Scientist: The target is the UPF0102 protein KT71_10337 from Gammaproteobacteria: MVSGDDFEARSAALLKSYGLRILDTQYRCKAGEIDIIACDEHHLLFVEVRARRHRSHGGAAASVNRAKQCRIARCAAYFLNRHPQWCHLPCRFDVIAWEPGCAGQSFEARWIQAAFIT

The starting design is a 69-residue minibinder: MRRVVGEAESVAEAERLVRETPAERVEVRLGRNRALYGARFEDSSGRPQLLEMLVDRSSNERQVRVIPA

Here is the predicted structure of the unmutated complex.
């Protein structure tokens, strides 16, 4: 029914329910795109949201290839350059991977904290 | 408003407690290392939803389910 924007909205709701503040969504710069930028007292989070139409096997659904990791990292650097108030906060790159639930009426996700290092 | 409902012996019991509690945010403990968090919200179409998140302190992964509320 809904587009990929719905999974980003669901991901934002998940992050908010866990106490995070959403700073921006669908952030775009010359270097790339970041789906969600969020923070708490301890970290600045750059979150990649992935969704599949069909159930997938294991960790492959959550994997972000190296080229995509590099683009995200460059875009994060661009964001920090323009928003220096966040530069002192440790950064973390997370993945939220959505797929249909086993019962067919629900959606399931894995929120992998610190999914990759740049 | 967050409401801590106490402790459950199984995930199924925790889910029942979360679904029965009319609070925006609910927490049910599952022993010492796990908890089920519930959060109620509206999707982009205004439909009520319940987000359930199973937290295990020993893991960096969180299992999440979103169902109609």
């Amino acid at each position: 029914m809904v587009s990929g924007d719905d999974f980003e909205a669901r991901s934002a709701a998940l992050l908010k329910s866990y106490g995070l503040r959403i700073l921006d969504t669908q952030y775009r710069c010359k270097a790339g795109e970041i789906d969600i930028i969020a923070c708490d007292e301890h970290h600045l989070l750059f979150v990649e949201v992935r969704a599949r139409r069909h159930r997938s096997h294991g960790g492959a659904a959550a994997s972000v290839n190296r080229a995509k990791q590099c683009r995200i990292a460059r875009c994060a650097a661009y964001f920090l350059n323009r928003h220096p108030q966040w530069c002192h906060l440790p950064c973390r790159f997370d993945v939220i991977a959505w797929e249909p639930g086993c019962a067919g009426q629900s959606f399931e996700a894995r929120w992998i904290q610190a999914a990759f290092i740049t | 408003m967050r409401r801590v409902v106490g402790e459950a012996e199984s995930v199924a019991e925790a889910e029942r407690l979360v679904r029965e509690t009319p609070a925006e945010r609910v927490e049910v403990r599952l022993g010492r290392n796990r908890a089920l968090y519930g959060a109620r919200f509206e999707d982009s179409s205004g439909r009520p939803q319940l987000l359930e998140m199973l937290v295990d302190r020993s893991s960096n992964e969180r299992q999440v389910r979103v169902i109609p509320a």

What does the site look like?

Colleague: The target offers a helical face, including Asp6, Arg10, Leu14, Ser17 and Tyr18, beside Trp98 and a strand running from Ser106 to Ile112. All structures and outcomes here are computed, with no binder made or measured.

Scientist: What happens in the first trial, binder glutamate 61 to aspartate?

Colleague: It is predicted to bind worse, so the starting design stays. The edit shortens an acidic side chain on strand 4, but neither design has a reliable placement on the target, so contacts cannot explain the result.

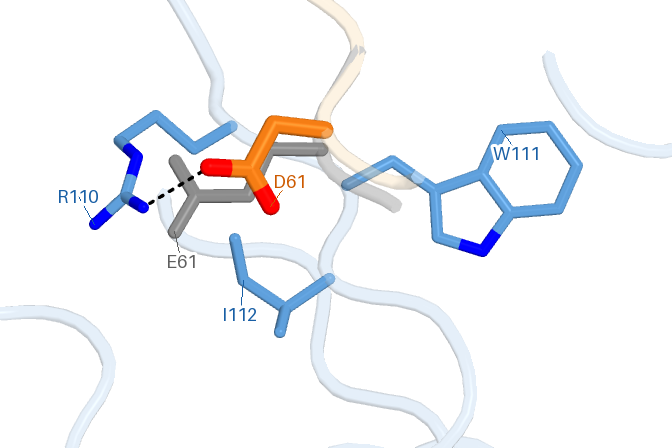
Glutamate 61 to aspartate, with the old side chain gray, the new one orange, and target Arg110, Trp111 and Ile112 blue. These views use one predicted model apiece and draw its polar contacts as dashes; the text counts only contacts that most of the models share.

Scientist: And glycine 6 to leucine, in a binder loop?

Colleague: Predicted affinity hardly moves, and glycine stays. How the binder sits remains uncertain with either residue.

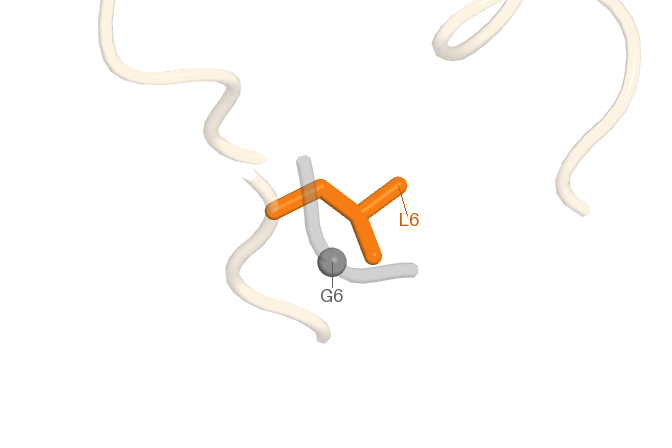
Glycine 6 to leucine, with no target residue near enough to draw.

Scientist: What about leucine 51 to isoleucine, on binder strand 3?

Colleague: That is predicted to boost binding greatly, giving the best design so far. The binder now takes a well-defined position, with Ile51 against target Ala13 and Leu14. Isoleucine branches near the backbone and favors strands, so it may steady the sheet while fitting this nonpolar patch.

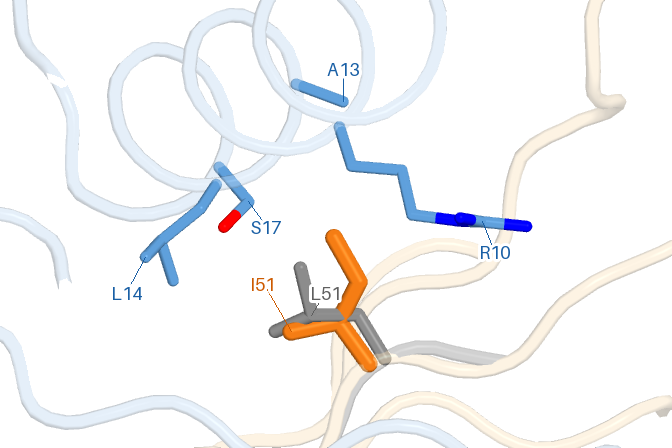
Leucine 51 to isoleucine, with target Arg10, Ala13, Leu14 and Ser17.

Scientist: With Ile51 in place, how does glutamine 63 to arginine fare?

Colleague: Predicted affinity decreases, and the edit is dropped. Both side chains on binder strand 4 only graze target Ala109, so the contacts offer no explanation.

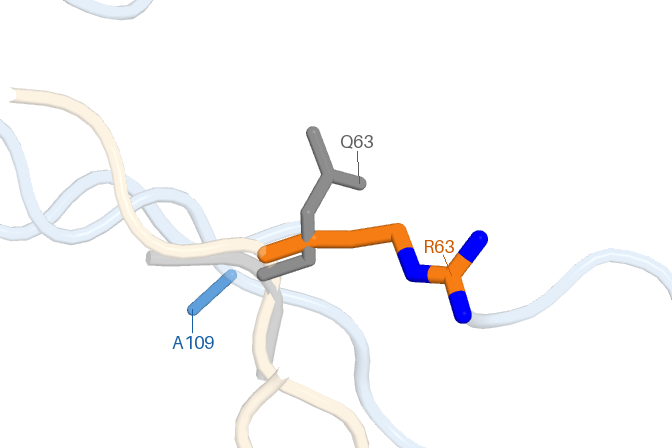
Glutamine 63 to arginine, with target Ala109.

Scientist: And valine 66 to phenylalanine, on the same strand?

Colleague: Predicted binding is about the same, so valine stays. It rests against target Arg10 and Trp98 and makes a backbone hydrogen bond with Phe107. The larger ring also reaches target Ala13 but lacks that bond, so gain and loss may cancel.

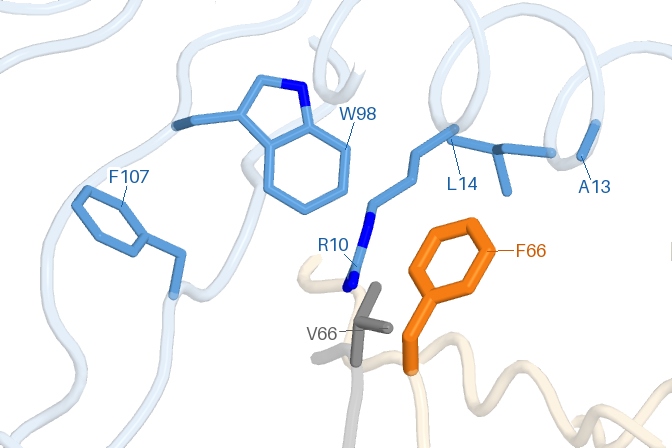
Valine 66 to phenylalanine, with target Arg10, Ala13, Trp98 and Phe107.

Scientist: What does arginine 25 to leucine do on binder strand 1?

Colleague: It is predicted to destabilize the complex and is not kept. Arginine brushes target Lys16 and Ser17, whereas leucine brushes Tyr18. Such faint contacts do not reveal a cause.

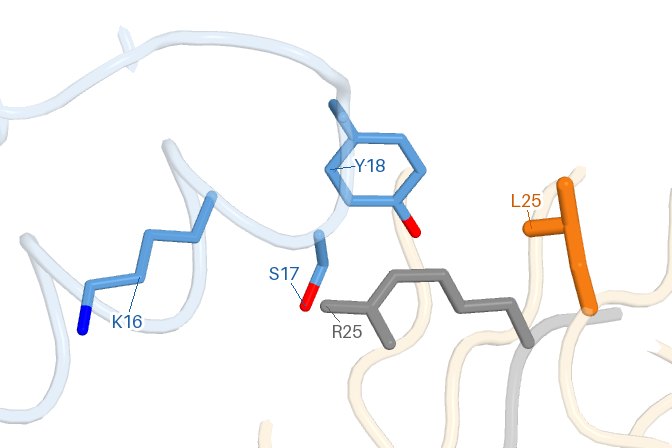
Arginine 25 to leucine, with target Lys16, Ser17 and Tyr18.

Scientist: How about glutamate 61 to arginine?

Colleague: The variant is predicted to bind far more weakly, so glutamate stays. Binder Glu61 lies against target Arg110 and Ile112, forming a salt bridge with Arg110. With arginine, the binder can no longer be placed reliably, plausibly because attraction has become repulsion.

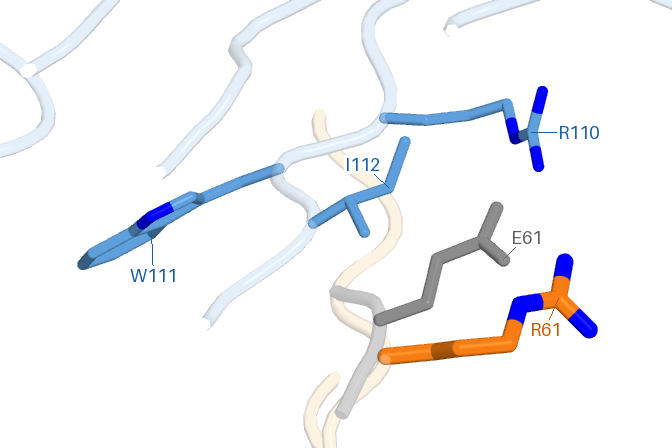
Glutamate 61 to arginine, overlaid on the earlier design's pose, with target Arg110, Trp111 and Ile112.

Scientist: And alanine 39 to histidine, on binder strand 2?

Colleague: It is predicted to diminish binding, and alanine remains. Histidine presses against target Ser17, which alanine scarcely reaches. The added contact does not explain the loss.

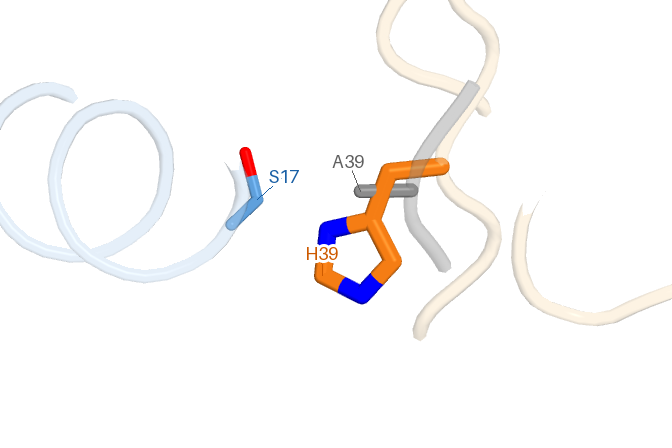
Alanine 39 to histidine, with target Ser17.

Scientist: What comes of arginine 25 to glutamine?

Colleague: Predicted affinity decreases, so arginine stays. Glutamine keeps a light touch on target Ser17 and loses the one on Lys16. A neutral polar group does not substitute here, though the contacts hardly say why.

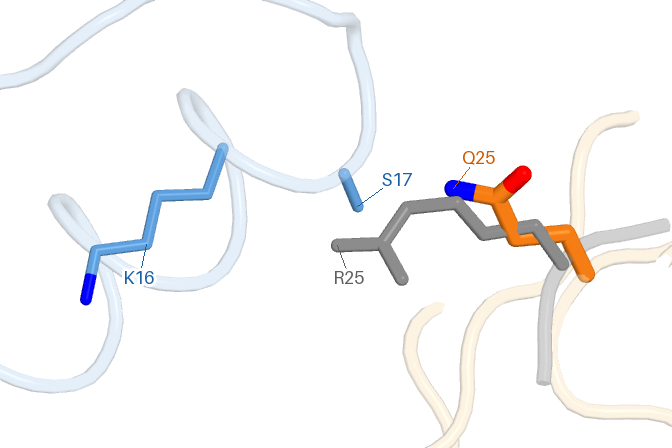
Arginine 25 to glutamine, with target Lys16 and Ser17.

Scientist: And arginine 25 to methionine?

Colleague: This is predicted to bind worse too, and is set aside. Arginine's glancing contacts give way to firmer packing on target Ser17, and binder Ala39 settles against that serine as well. Again, more contact with Ser17 brings no predicted benefit.

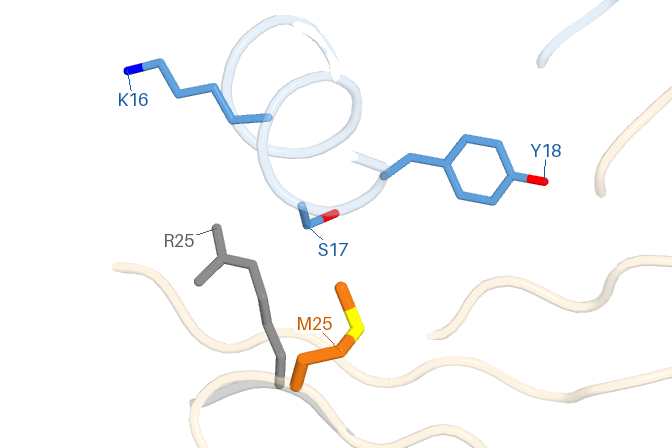
Arginine 25 to methionine, with target Lys16, Ser17 and Tyr18.

Scientist: What does glutamate 61 to aspartate do now that Ile51 is present?

Colleague: It is predicted to destabilize the complex severely, so Glu61 stays. The design with the salt bridge to target Arg110 gives way to one with no dependable placement. Aspartate keeps the charge but is one carbon shorter. Together with the arginine trial, this suggests that the position needs both negative charge and reach.

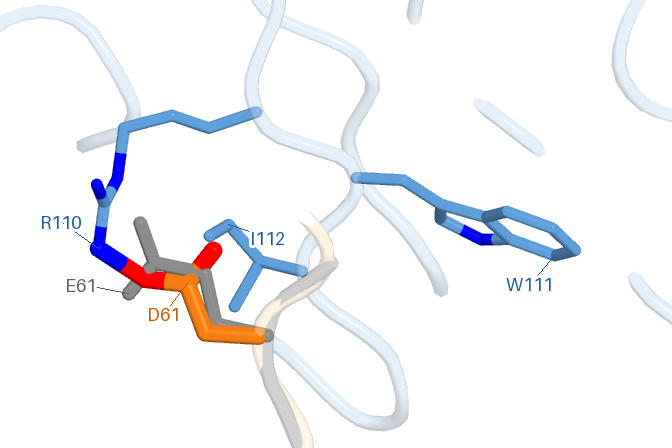
Glutamate 61 to aspartate, with target Arg110, Trp111 and Ile112.

Scientist: And proline 68 to alanine, on binder strand 4?

Colleague: The variant is predicted to bind more weakly, and proline is retained. Neither residue has a lasting contact with the target. Proline's rigidity might help shape the binder, but that is conjecture.

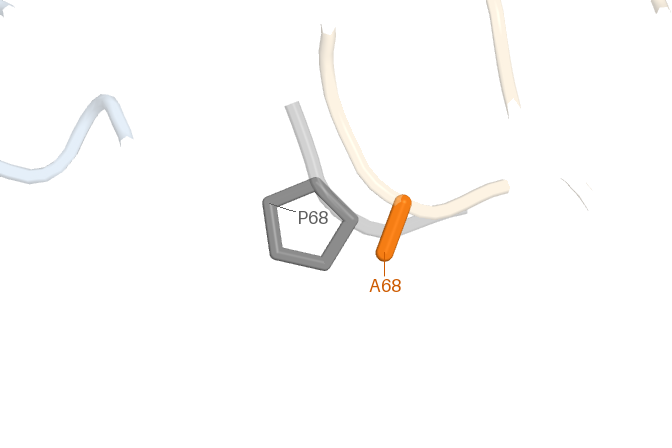
Proline 68 to alanine, with no target residue near enough to draw.

Scientist: How does arginine 62 to leucine fare, also on strand 4?

Colleague: Predicted affinity is essentially unchanged, so arginine stays. Both residues lie against target Tyr18 and Trp111 and share a backbone hydrogen bond with Trp111. Leucine adds contact with target Gln113 but gives up the hydrogen bond to Tyr18, while binder Met53 loses its packing on Trp111. These changes may balance.

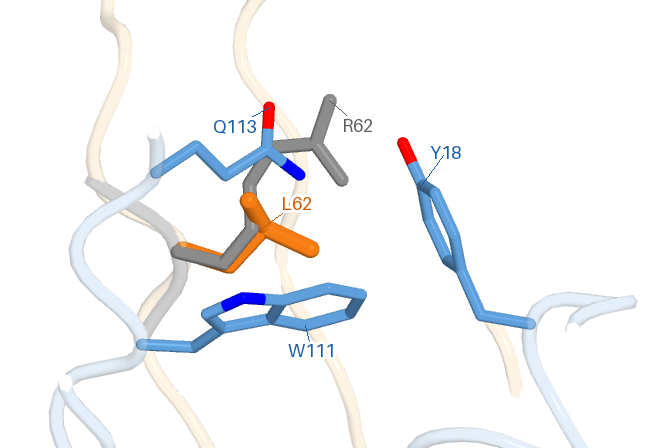
Arginine 62 to leucine, with target Tyr18, Trp111 and Gln113.

Scientist: What about glutamine 49 to glutamate, on binder strand 3?

Colleague: Predicted affinity increases sharply, and Glu49 joins Ile51 in the best design so far. Glutamine has no persistent target contact, whereas the similarly sized glutamate forms a salt bridge with target Arg10, the likely source of the gain. Binder Phe41 also meets target Ala9, binder Arg65 meets target Gln105, and binder Val66 adds a backbone hydrogen bond with target Ser106. Binder Glu61 loses its packing on target Arg110 but keeps the salt bridge.

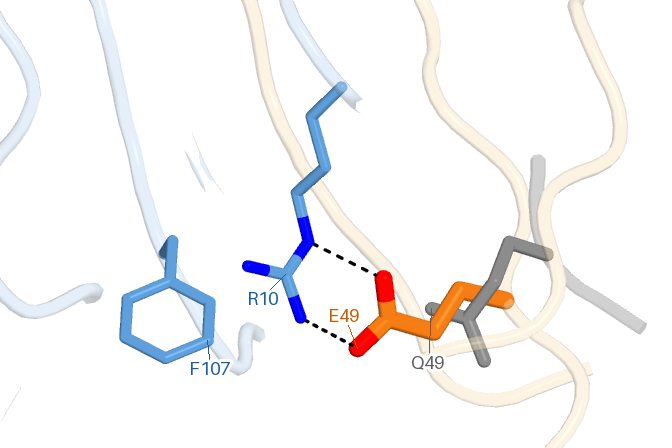
Glutamine 49 to glutamate, with target Arg10 and Phe107.

Scientist: From there, what does arginine 62 to tyrosine do?

Colleague: The variant is predicted to bind far more tightly and becomes the best design so far. Tyrosine keeps arginine's packing on target Tyr18 and Trp111 and the hydrogen bonds to both, while also reaching Gln113. Leucine reaches Gln113 too, without a predicted gain, so the advantage may lie in combining an aromatic ring with a hydrogen-bonding group. Elsewhere, binder Tyr37 gains contact with target Ser17 and binder Glu61 regains its packing on target Arg110, although binder Asp43 now sits near the like-charged target Asp6.

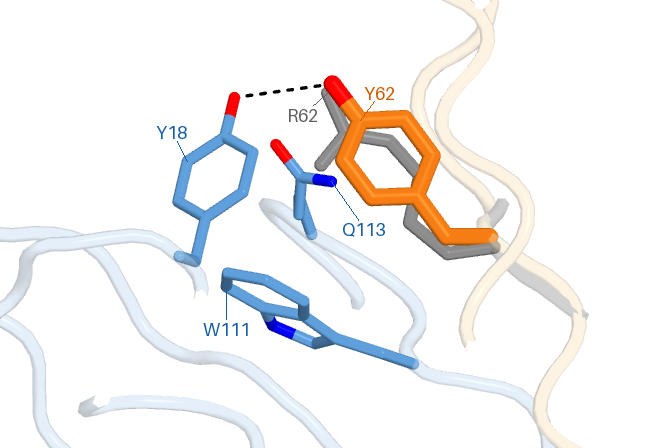
Arginine 62 to tyrosine, with target Tyr18, Trp111 and Gln113.

Scientist: And aspartate 43 to glutamate, on binder strand 2?

Colleague: That is predicted to diminish binding greatly, so aspartate stays. Either acid lies near target Asp6, and the longer one may aggravate the repulsion. Binder Arg25 gains a hydrogen bond to the backbone of target Lys16, but binder Tyr37, Arg65 and Val66 lose their respective links to target Ser17, Gln105 and Ser106.

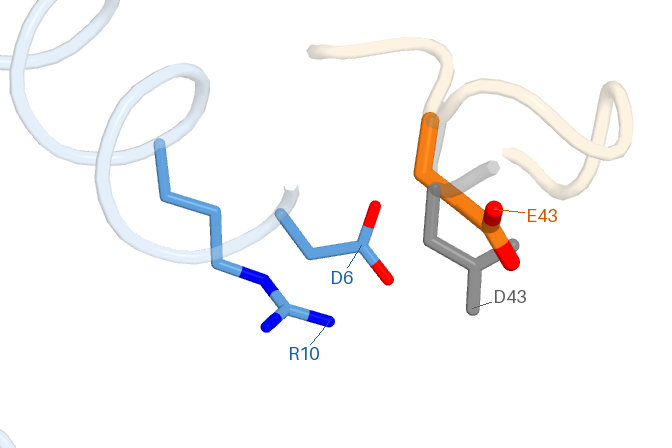
Aspartate 43 to glutamate, with target Asp6 and Arg10.

Scientist: What happens with arginine 25 to alanine?

Colleague: Predicted binding holds about level, and arginine is kept. In this design arginine rests on target Lys16 and Ser17. Alanine keeps only Ser17, while binder Met1 takes up Lys16. Binder Tyr62 switches its hydrogen bond from target Tyr18 to Gln113, and binder Arg65 and Val66 lose their links to target Gln105 and Ser106. Arginine thus seems dispensable here, so lost charge is an unsafe explanation for the earlier results at this position.

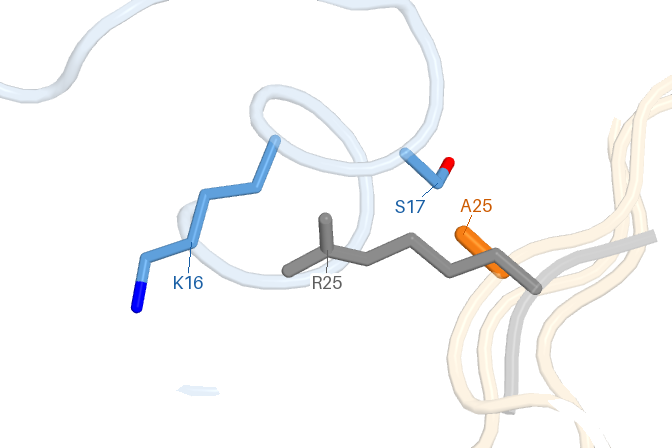
Arginine 25 to alanine, with target Lys16 and Ser17.

Scientist: And valine 64 to isoleucine, on binder strand 4?

Colleague: It is predicted to bind worse, so valine stays. Both residues nestle against target Leu14, Trp98 and Ala109, with a backbone hydrogen bond to Ala109. Isoleucine also reaches target Trp111, but binder Tyr62 and Val66 lose their hydrogen bonds to target Tyr18 and Ser106, and binder Arg65 leaves target Gln105. The extra bulk may nudge the strand out of position.

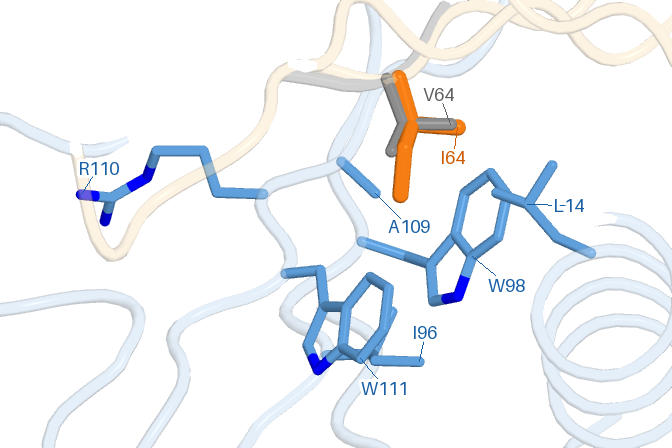
Valine 64 to isoleucine, with target Leu14, Trp98, Ala109 and Trp111.

Scientist: Which design is best overall?

Colleague: The one combining leucine 51 to isoleucine, glutamine 49 to glutamate and arginine 62 to tyrosine. It has a confidently modelled interface and is predicted to bind far better than the start. Its sequence is: MRRVVGEAESVAEAERLVRETPAERVEVRLGRNRALYGARFEDSSGRPELIEMLVDRSSNEYQVRVIPA

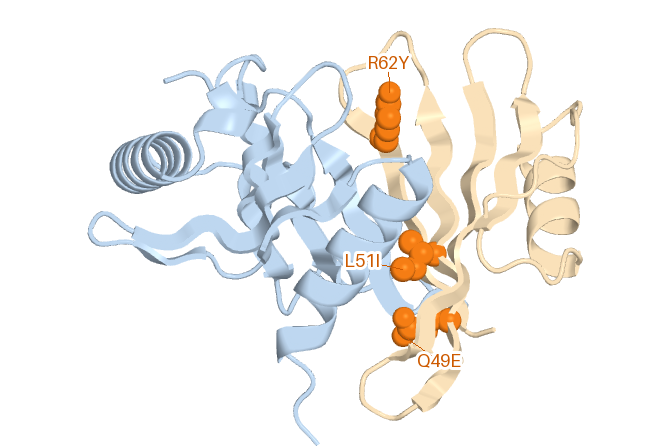
The final complex, with the target pale blue, the binder pale orange and the side chains that differ from the start as orange spheres.

Scientist: So what does this target want from a binder?

Colleague: The predictions favor a binder strand that pairs with the target's, through backbone hydrogen bonds from binder Tyr62, Val64 and Val66 to target Trp111, Ala109, Phe107 and Ser106. Around target Leu14 they favor closely fitted nonpolar side chains, with isoleucine at binder position 51 and the smaller valine at 64. At binder position 62, tyrosine supplies both a ring and a hydrogen bond beside target Tyr18 and Trp111. Glutamates at binder positions 49 and 61 complement target Arg10 and Arg110.

The predictions argue against shortening binder Glu61 or reversing its charge, lengthening the acid near target Asp6, and enlarging binder Val64. They also disfavor arginine at binder position 63, alanine at 68, histidine at 39, and leucine, glutamine or methionine at 25. Extra contact alone is a poor guide, since the predicted gains appear to come from matching shape, charge and reach.